# Mutating a nanobody against a 4Fe-4S ferredoxin-type protein

The target is a 4Fe-4S ferredoxin-type domain-containing protein, and the sequence here may represent just one domain of it.

Target sequence: MPKKRYKIEYDPQACIGAGPCAAVSPEQWYLDEQRKAHAKGGIKNKATGHEILECDEAELDEHMNAAVSCPVQVIKIFDQETGKQLV

The site is a lysine-rich surface of strands and adjoining loops. It includes the target's stretch from Gly41 to Ala47, the strand from Glu51 to Glu54, and the nearby Lys7.

Starting nanobody: DVQLVESGGGLVNPGGSLRLSCAASGRLFKHSTMGWFRQAPGKEREFVVAINRNGITYDAVSLEGRFTISRDNAKNTVYLQINSLRPEDTAVYYCASVYGGRESTLRPVDEYDYWGQGTLVTVSS

This is the structural model for those sequences.
Amino acid sequence: MPKKRYKIEYDPQACIGAGPCAAVSPEQWYLDEQRKAHAKGGIKNKATGHEILECDEAELDEHMNAAVSCPVQVIKIFDQETGKQLV
Amino acid sequence: DVQLVESGGGLVNPGGSLRLSCAASGRLFKHSTMGWFRQAPGKEREFVVAINRNGITYDAVSLEGRFTISRDNAKNTVYLQINSLRPEDTAVYYCASVYGGRESTLRPVDEYDYWGQGTLVTVSS
């Protein structure tokens, strides 16, 4: 069973545009045709509209950079080993 | 043991639609998370959609909402509706299952314990 330590949860409805997320971290984030940002490899919960993915330590800094570049509550990152929310 | 058998694959024209079925065996189907994956020639098997035991569905953001999963617990069957078919959707489509399942772990192939043999979908170019 694969274990990835960090969970990213992203609310695209709270995103205010193409924004810094894709510009700051282009290896992990991209813009769709409607200029909405997404993390690569995300899956969408169709009940909430939130996009979810996991990452290891290798990708964490890029997701942290994206999260701090966007408004609070747009991108949340959780350490699944400790149960703590990092952003 | 759980056995999964996909059906409904075939040749379709671009822009068309297709519905795949996955018949499951086993008494614990209603407690399983069910998923669909696909593998194009020369590529890795990739996540398409999943549905958990509570009926909440998840899709790959990159596939732009063209794929819809549903389940019928009375028939032990899951379905994949594919709309607006494109030549790049040509692949073998696999049904997969795991007991329980958490939303953050639905994408990786090795999170699923049981797999079907696949059904081929070919979209003409």

Residues are numbered sequentially along each chain, not by an antibody scheme. The nanobody's Thr57, Asp59 and Val61 form backbone hydrogen bonds with the target's Lys46, Lys44 and Gly42, respectively, while CDR3 reaches the target's Lys7 and Glu54. All structures and binding outcomes here are predicted, and none has been measured.

## Design 1: Y58F

Y58F is expected to hurt binding. The nanobody's Tyr58, in CDR2, rests against the target's Ile43 and Asn45. Phenylalanine keeps the ring and drops only the hydroxyl, yet the complex can no longer be modelled reliably. The tyrosine shows no hydrogen bond to the target, so the contacts do not explain the loss.

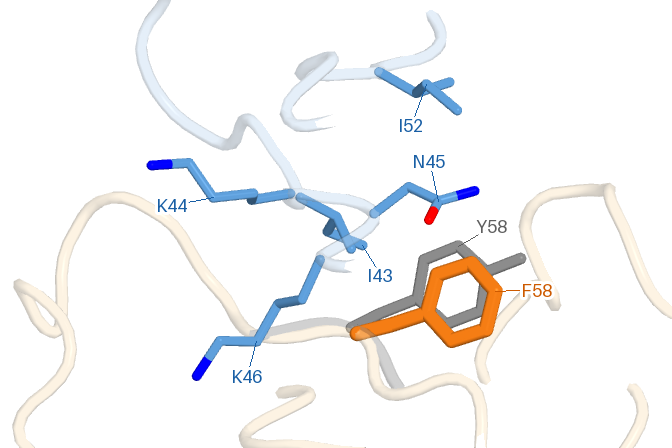
Y58F near the target's Ile43 and Asn45, with the old side chain in gray, the new one in orange and target residues in blue. Dashes in these pictures mark polar contacts in a single prediction; the text counts only contacts that most of the models share.

## Design 2: Y58M

The predicted effect of Y58M is negative, and the nanobody's placement is again uncertain. A flexible methionine may be a poor substitute for a flat ring against the target's Ile43 and Asn45, although phenylalanine has just shown that a ring alone is not enough in this background.

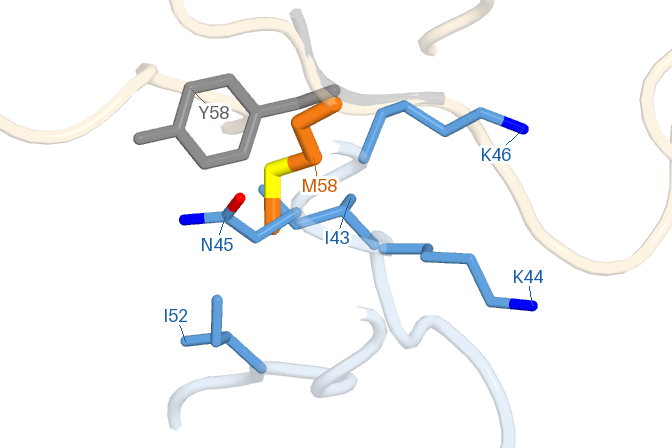
Y58M laid onto the earlier design's pose, near the target's Ile43 and Asn45.

## Design 3: G101S

G101S leaves predicted affinity essentially unchanged. Neither glycine nor serine at this CDR3 position makes lasting contact with the target, and the starting nanobody remains the best design so far.

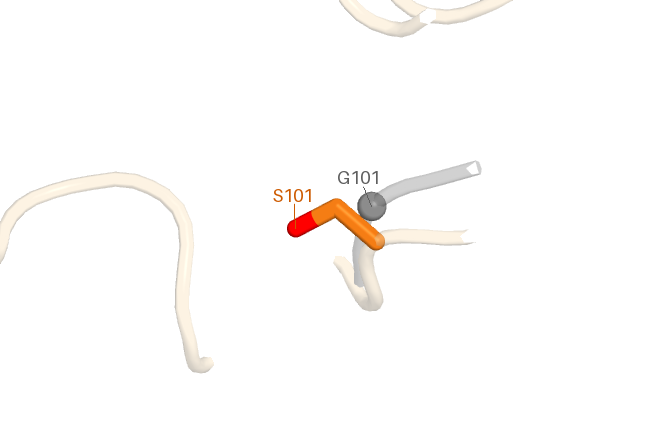
G101S, with no target residue close enough to be drawn.

## Design 4: D59E, T105W, P108R

Together, D59E, T105W and P108R are expected to enhance affinity greatly. In CDR2, Glu59 does what aspartate did, pairing its backbone with the target's Lys44 and forming a salt bridge with Lys46.

The new contacts are in CDR3. Thr105 only grazed the target's Glu54, whereas tryptophan lies against Lys3 and Glu54 and hydrogen-bonds to Glu54 and the Lys4 backbone. Pro108 had no regular partner, but arginine forms a salt bridge with Glu54, leans on Lys3 and hydrogen-bonds to the backbone of Met1 and Pro2. The nanobody's Glu111 also gains a salt bridge with the target's Lys3.

There are costs: the nanobody's Glu103 and Ser104 lose their hydrogen bonds to the target's Asn45 and Glu54, respectively, and Glu103 comes near the like-charged target residue Glu9. The new hold on the target's N-terminus probably outweighs these. All three mutations are carried forward.

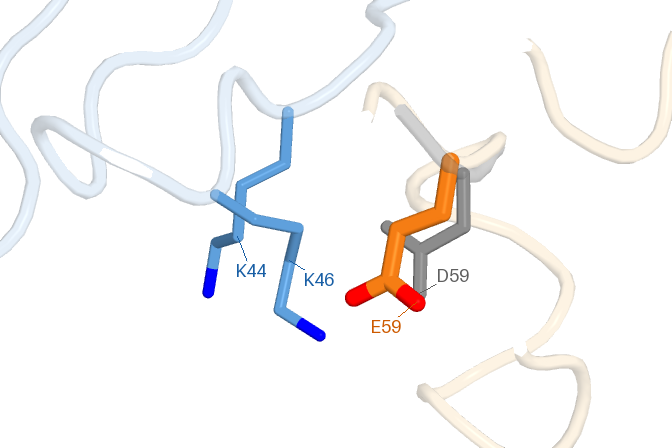
D59E beside the target's Lys44 and Lys46.

## Design 5: R102F, R107W, R108K

Combining R102F, R107W and R108K is expected to hurt badly, and no dependable complex emerges. In CDR3, Arg102 only brushed the target's Gln80, but Arg107 hydrogen-bonded to the Gly41 backbone and Arg108 linked the N-terminus to Glu54. Lysine keeps the charge at 108 without the branched guanidinium group that can serve several acceptors at once. That could matter, as could the bulky new aromatics.

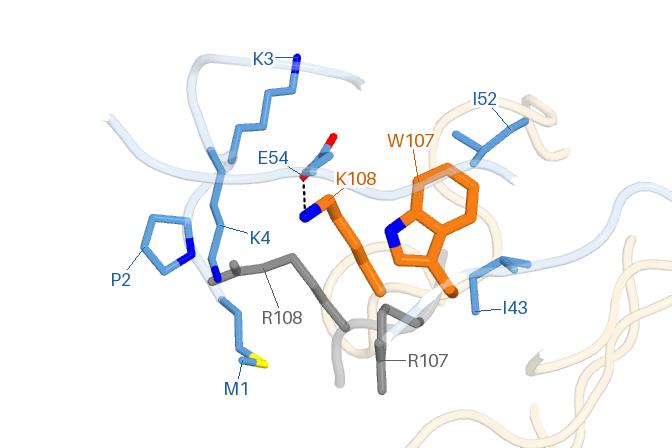
R108K and R107W near the target's Met1, Pro2, Lys3, Ile43 and Glu54.

## Design 6: E59D

Reverting with E59D makes no appreciable predicted difference. Aspartate keeps the backbone bond to the target's Lys44 and the salt bridge with Lys46, whose flexible side chain can presumably meet either acid. This suggests that the gain in design 4 comes from the CDR3 pair. Glu59 stays.

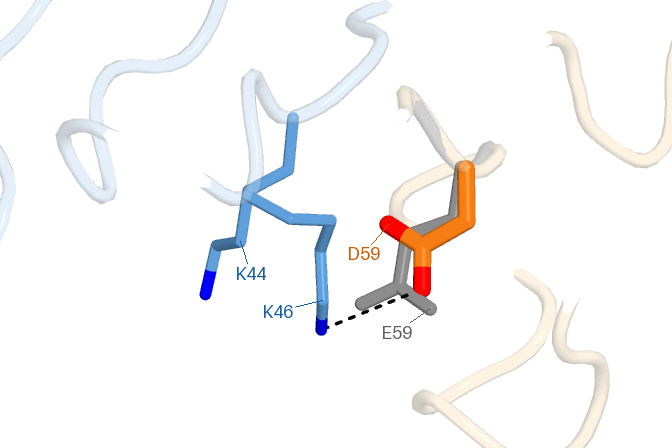
E59D beside the target's Lys44 and Lys46.

## Design 7: Y58F, S104F, R108G

For Y58F, S104F and R108G, the predicted effect is strongly negative. Glycine removes the side chain that held the target's Met1, Pro2, Lys3 and Glu54. Phenylalanine at 104 replaces a small serine that sat against the target's Lys7 and hydrogen-bonded to Gln80, and Tyr58 again loses its hydroxyl. The modelled placement is too doubtful to show which matters most.

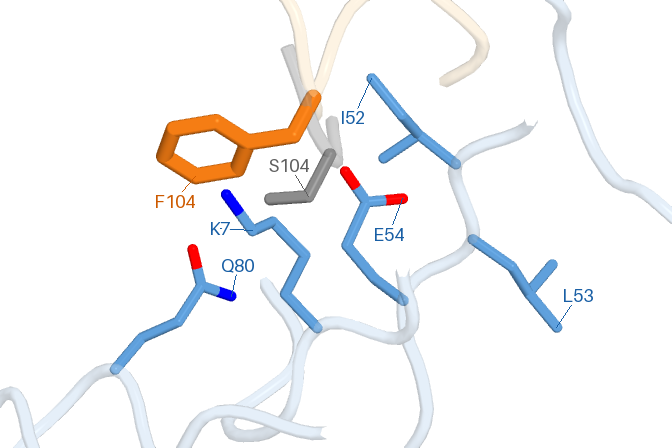
S104F among the target's Lys7, Ile52, Glu54 and Gln80.

## Design 8: N52D, Y58F, R102E

N52D, Y58F and R102E together are expected to help. The nanobody's residue 52 has no consistent target contact before or after, and Phe58 covers the target's Ile43 and Asn45 as tyrosine did, so the hydroxyl is dispensable in this setting.

The clearest change is the charge reversal at 102. Arginine hardly reached the target's Gln80, whereas glutamate forms a salt bridge with Lys7, and the nanobody's Glu103 now also settles against that lysine. This is a plausible source of the gain, though it is not tested alone. This becomes the best design so far.

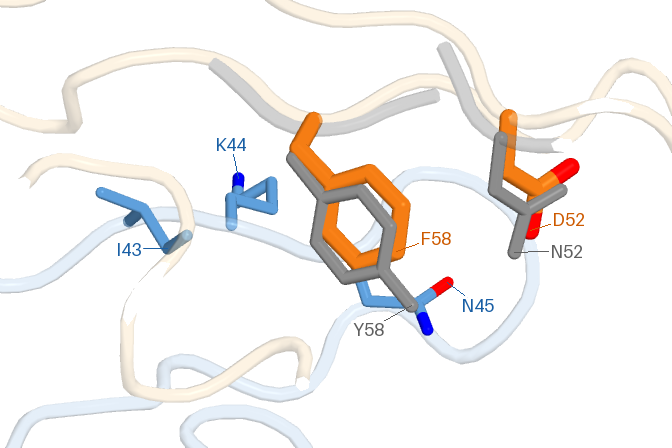
Y58F and N52D, with the target's Ile43, Lys44 and Asn45.

## Design 9: G101S

In this new background, G101S is expected to enhance affinity. Serine still makes no lasting target contact, but the nanobody's Asp110 gains a hydrogen bond to the backbone of the target's Met1, while Trp105 lets go of Glu54. Serine may restrict CDR3 in a way that suits the loop's present sequence, which could explain why it was neutral earlier. The mutation is kept.

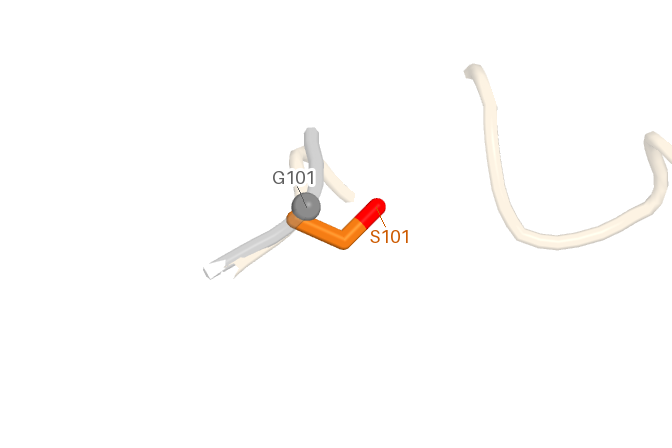
G101S, shown without target residues because none is near enough.

## Design 10: F58V

F58V is expected to reduce affinity sharply, and it leaves the complex without a trustworthy model. Valine is hydrophobic but short and β-branched, and probably cannot span the target's Ile43 and Asn45 as the ring does.

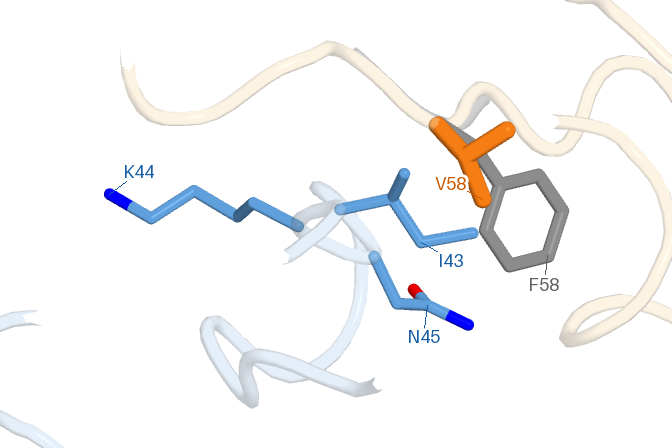
F58V facing the target's Ile43, Lys44 and Asn45.

## Design 11: R53S, N54D

The pair R53S and N54D has a positive predicted effect. Neither CDR2 position contacts the target consistently, before or after, so direct contacts offer no explanation. Both mutations make the loop more negative, which might suit a lysine-rich site, or they may alter its shape. Both are carried forward into the best design so far.

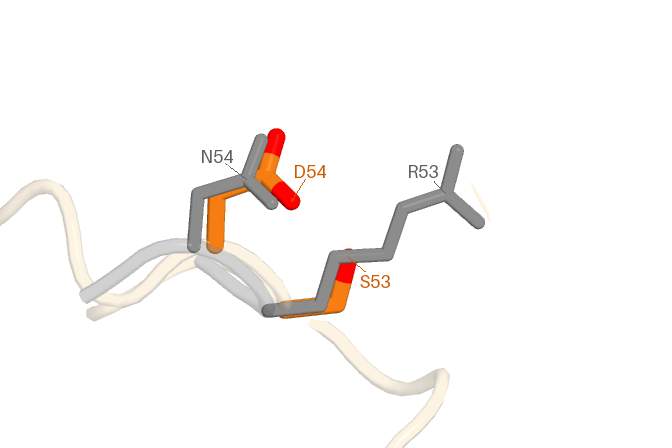
R53S and N54D, with no target residue close enough to be drawn.

## Design 12: S104A, R108V, D110G

S104A, R108V and D110G are expected to hurt considerably. Ala104 still touches the target's Lys7 but cannot hydrogen-bond to Gln80. Val108 only skims the target's Met1 and Glu54, and Gly110 loses the bond to the Met1 backbone, so much of the hold on the N-terminus is gone. The nanobody's Arg107 takes over the salt bridge with the target's Glu54, apparently without making up the loss, and Glu102 parts from Lys7.

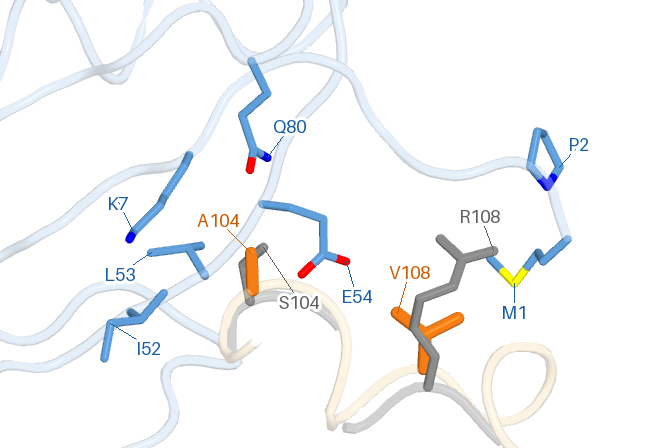
R108V and S104A near the target's Met1, Pro2, Lys7, Glu54 and Gln80.

## Design 13: E111D

Though chemically conservative, E111D has a large negative predicted effect. Glutamate formed a salt bridge with the target's Lys3, and aspartate, one methylene shorter, no longer reaches it. The nanobody's Glu102 and Glu103 also lose their salt bridges to the target's Lys7, while Trp105 gains contact with Ile43 and Ile52, and Thr57 with Lys46. The Lys3 pairing therefore seems to help position CDR3 as a whole.

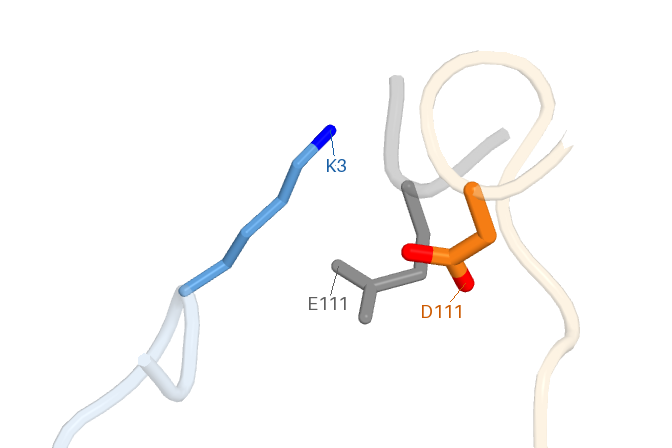
E111D near the target's Lys3.

## Design 14: E59D, E102L, W105K

With E59D, E102L and W105K, predicted affinity falls steeply. Asp59 packs less against the target's Lys46 but keeps its salt bridge and backbone bond, and this swap was neutral before, so the CDR3 mutations are the likelier cause.

Leu102 cannot pair with the target's Lys7. Lys105 gives up the tryptophan's contact with Lys3 and only grazes Glu54. The nanobody's Glu103 also loses Lys7, along with a hydrogen bond to the target's Asn45 that it had regained. New contacts from the nanobody's Ser104 to Glu54 and Leu106 to Ile43 do not appear to compensate.

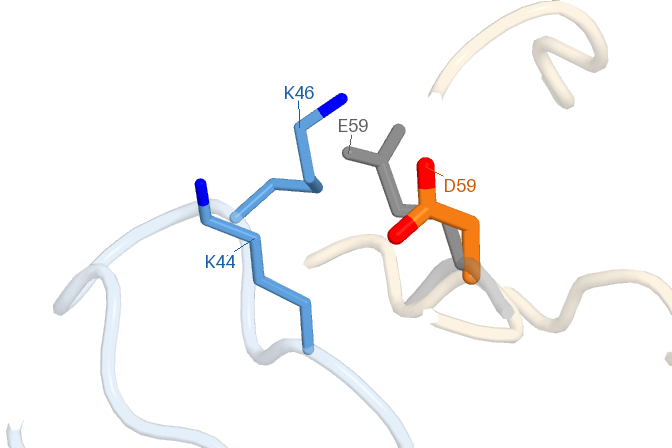
E59D with the target's Lys44 and Lys46.

## Design 15: F58L, D110N

F58L with D110N is expected to reduce affinity markedly. Leucine still meets the target's Ile43 and Asn45, but the uncharged Asn110 loses the hydrogen bond to the Met1 backbone. CDR3 appears to shift: Glu102 and Glu103 release the target's Lys7, while Trp105 finds Ile52 and Arg107 pairs with Glu54. Either mutation could be responsible.

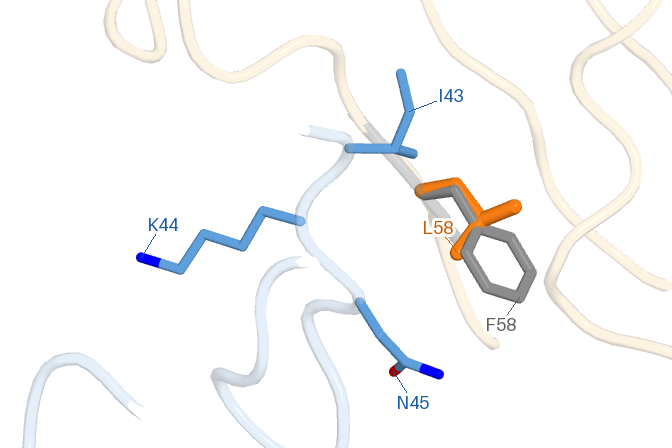
F58L against the target's Ile43, Lys44 and Asn45.

## Design 16: E103Y, W105T, R108E

The predicted effect of E103Y, W105T and R108E is severely negative. Tyr103 keeps contact with the target's Ile52 but loses the Lys7 salt bridge and the Asn45 hydrogen bond. Thr105 scarcely reaches the target's Lys3, and Glu108 disengages, as might be expected of an acid placed near the target's Glu54.

The nanobody's Glu102 and Glu111 lose their lysine partners too, and Ser104 switches from the target's Gln80 to Glu54. Negative charge evidently does not suit every part of this site.

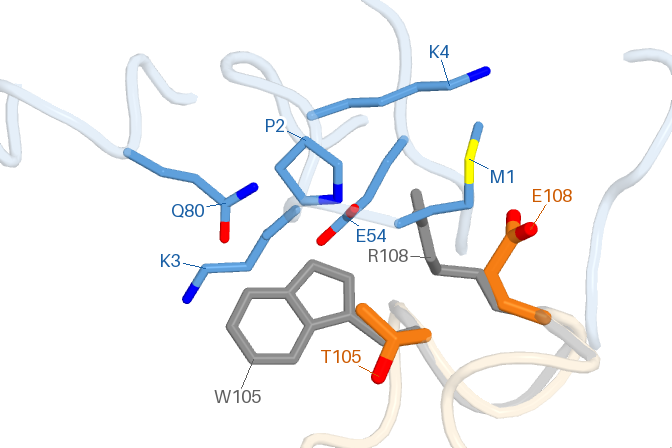
R108E and W105T near the target's Met1, Pro2, Lys3 and Glu54.

## Design 17: E103D, S104D

E103D and S104D are expected to hurt substantially. The shorter Asp103 leaves the target's Lys7 and Ile52 and only brushes Asn45. Asp104 takes up a salt bridge with Lys7 but loses serine's bond to Gln80, and the nanobody's Glu102 also loses Lys7. Trp105 regains the target's Glu54, to little apparent benefit. Simply having an acid beside Lys7 seems insufficient, and its position and reach probably count.

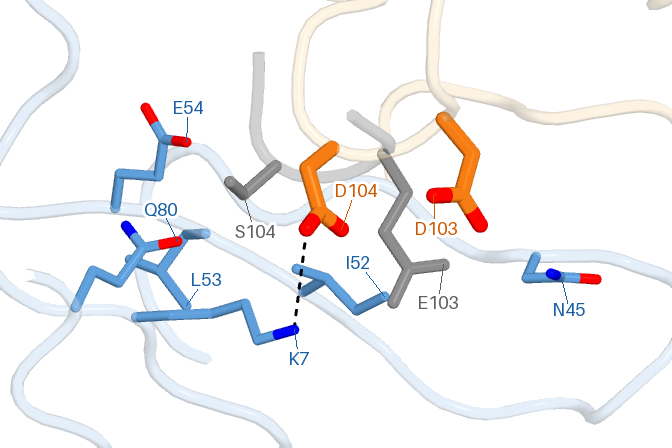
S104D and E103D near the target's Lys7, Asn45, Ile52 and Gln80.

## Design 18: I56V, F58L

Together, I56V and F58L are expected to reduce affinity a great deal. Val56 still touches the target's Ala47, and Leu58 still touches Ile43 and Asn45. Elsewhere, the nanobody's Thr57 gains contact with the target's Lys46, and Glu103 stops packing against Lys7. These small changes do not explain so large a drop. Smaller side chains may fit less snugly, and both designs containing Leu58 fare poorly, though neither isolates it.

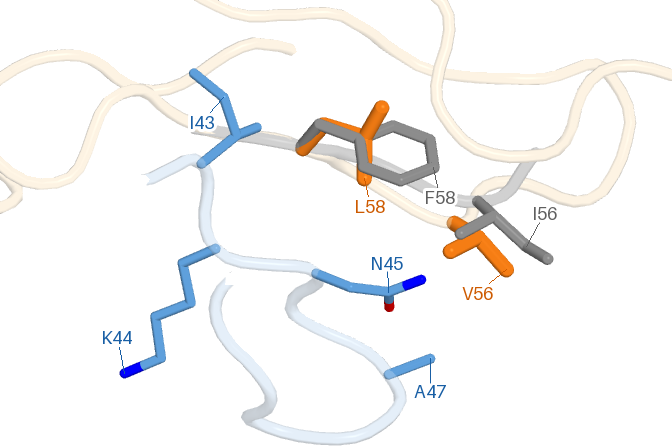
F58L and I56V beside the target's Ile43, Asn45 and Ala47.

## What this target wants from a binder

The best design overall is design 11, which carries N52D, R53S, N54D, Y58F, D59E, G101S, R102E, T105W and P108R. Its interface is modelled with confidence, and it is predicted to bind far better than the starting nanobody.

Final sequence: DVQLVESGGGLVNPGGSLRLSCAASGRLFKHSTMGWFRQAPGKEREFVVAIDSDGITFEAVSLEGRFTISRDNAKNTVYLQINSLRPEDTAVYYCASVYGSEESWLRRVDEYDYWGQGTLVTVSS

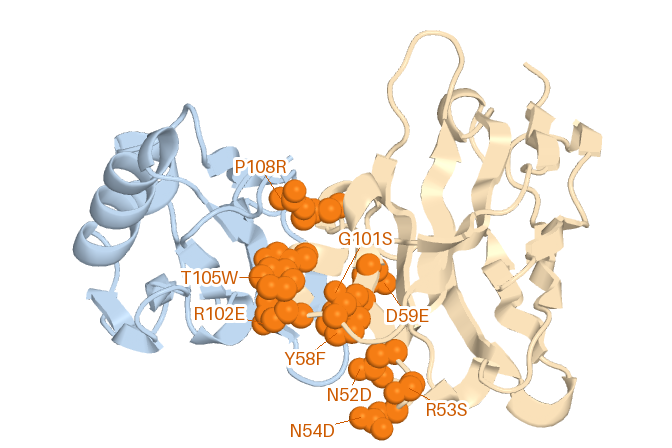
The whole final complex, with the target in pale blue, the nanobody in pale orange and side chains that differ from the start as orange spheres.

The predictions favor backbone pairing from the nanobody's Thr57, Glu59 and Val61 along the target's Gly42 to Lys46. Beside it, they favor an aromatic ring at 58 over the target's Ile43 and Asn45, with tyrosine or phenylalanine depending on the background. Either acid at 59 can meet the target's Lys46. The nanobody's Phe47 and Val61 also cover Ile43, though neither is varied here.

In CDR3, the predictions favor glutamates at 102 and 103 for the target's Lys7, and at 111 for Lys3. They also favor Trp105 against Lys3, Arg108 linking Glu54 to the N-terminal backbone, Asp110 at Met1, Ser104 at Gln80 and Arg107 at Gly41. Most of these are tested only in combination, so their individual shares are uncertain. Away from the contacts, Ser101 and a more acidic CDR2 are expected to help in the later backgrounds.

The changes to avoid, on these predictions, are non-aromatic residues at 58, replacement of Arg108, shorter acids at 111 and probably 103, and mutations that draw CDR3 away from the target's Lys3 and Lys7.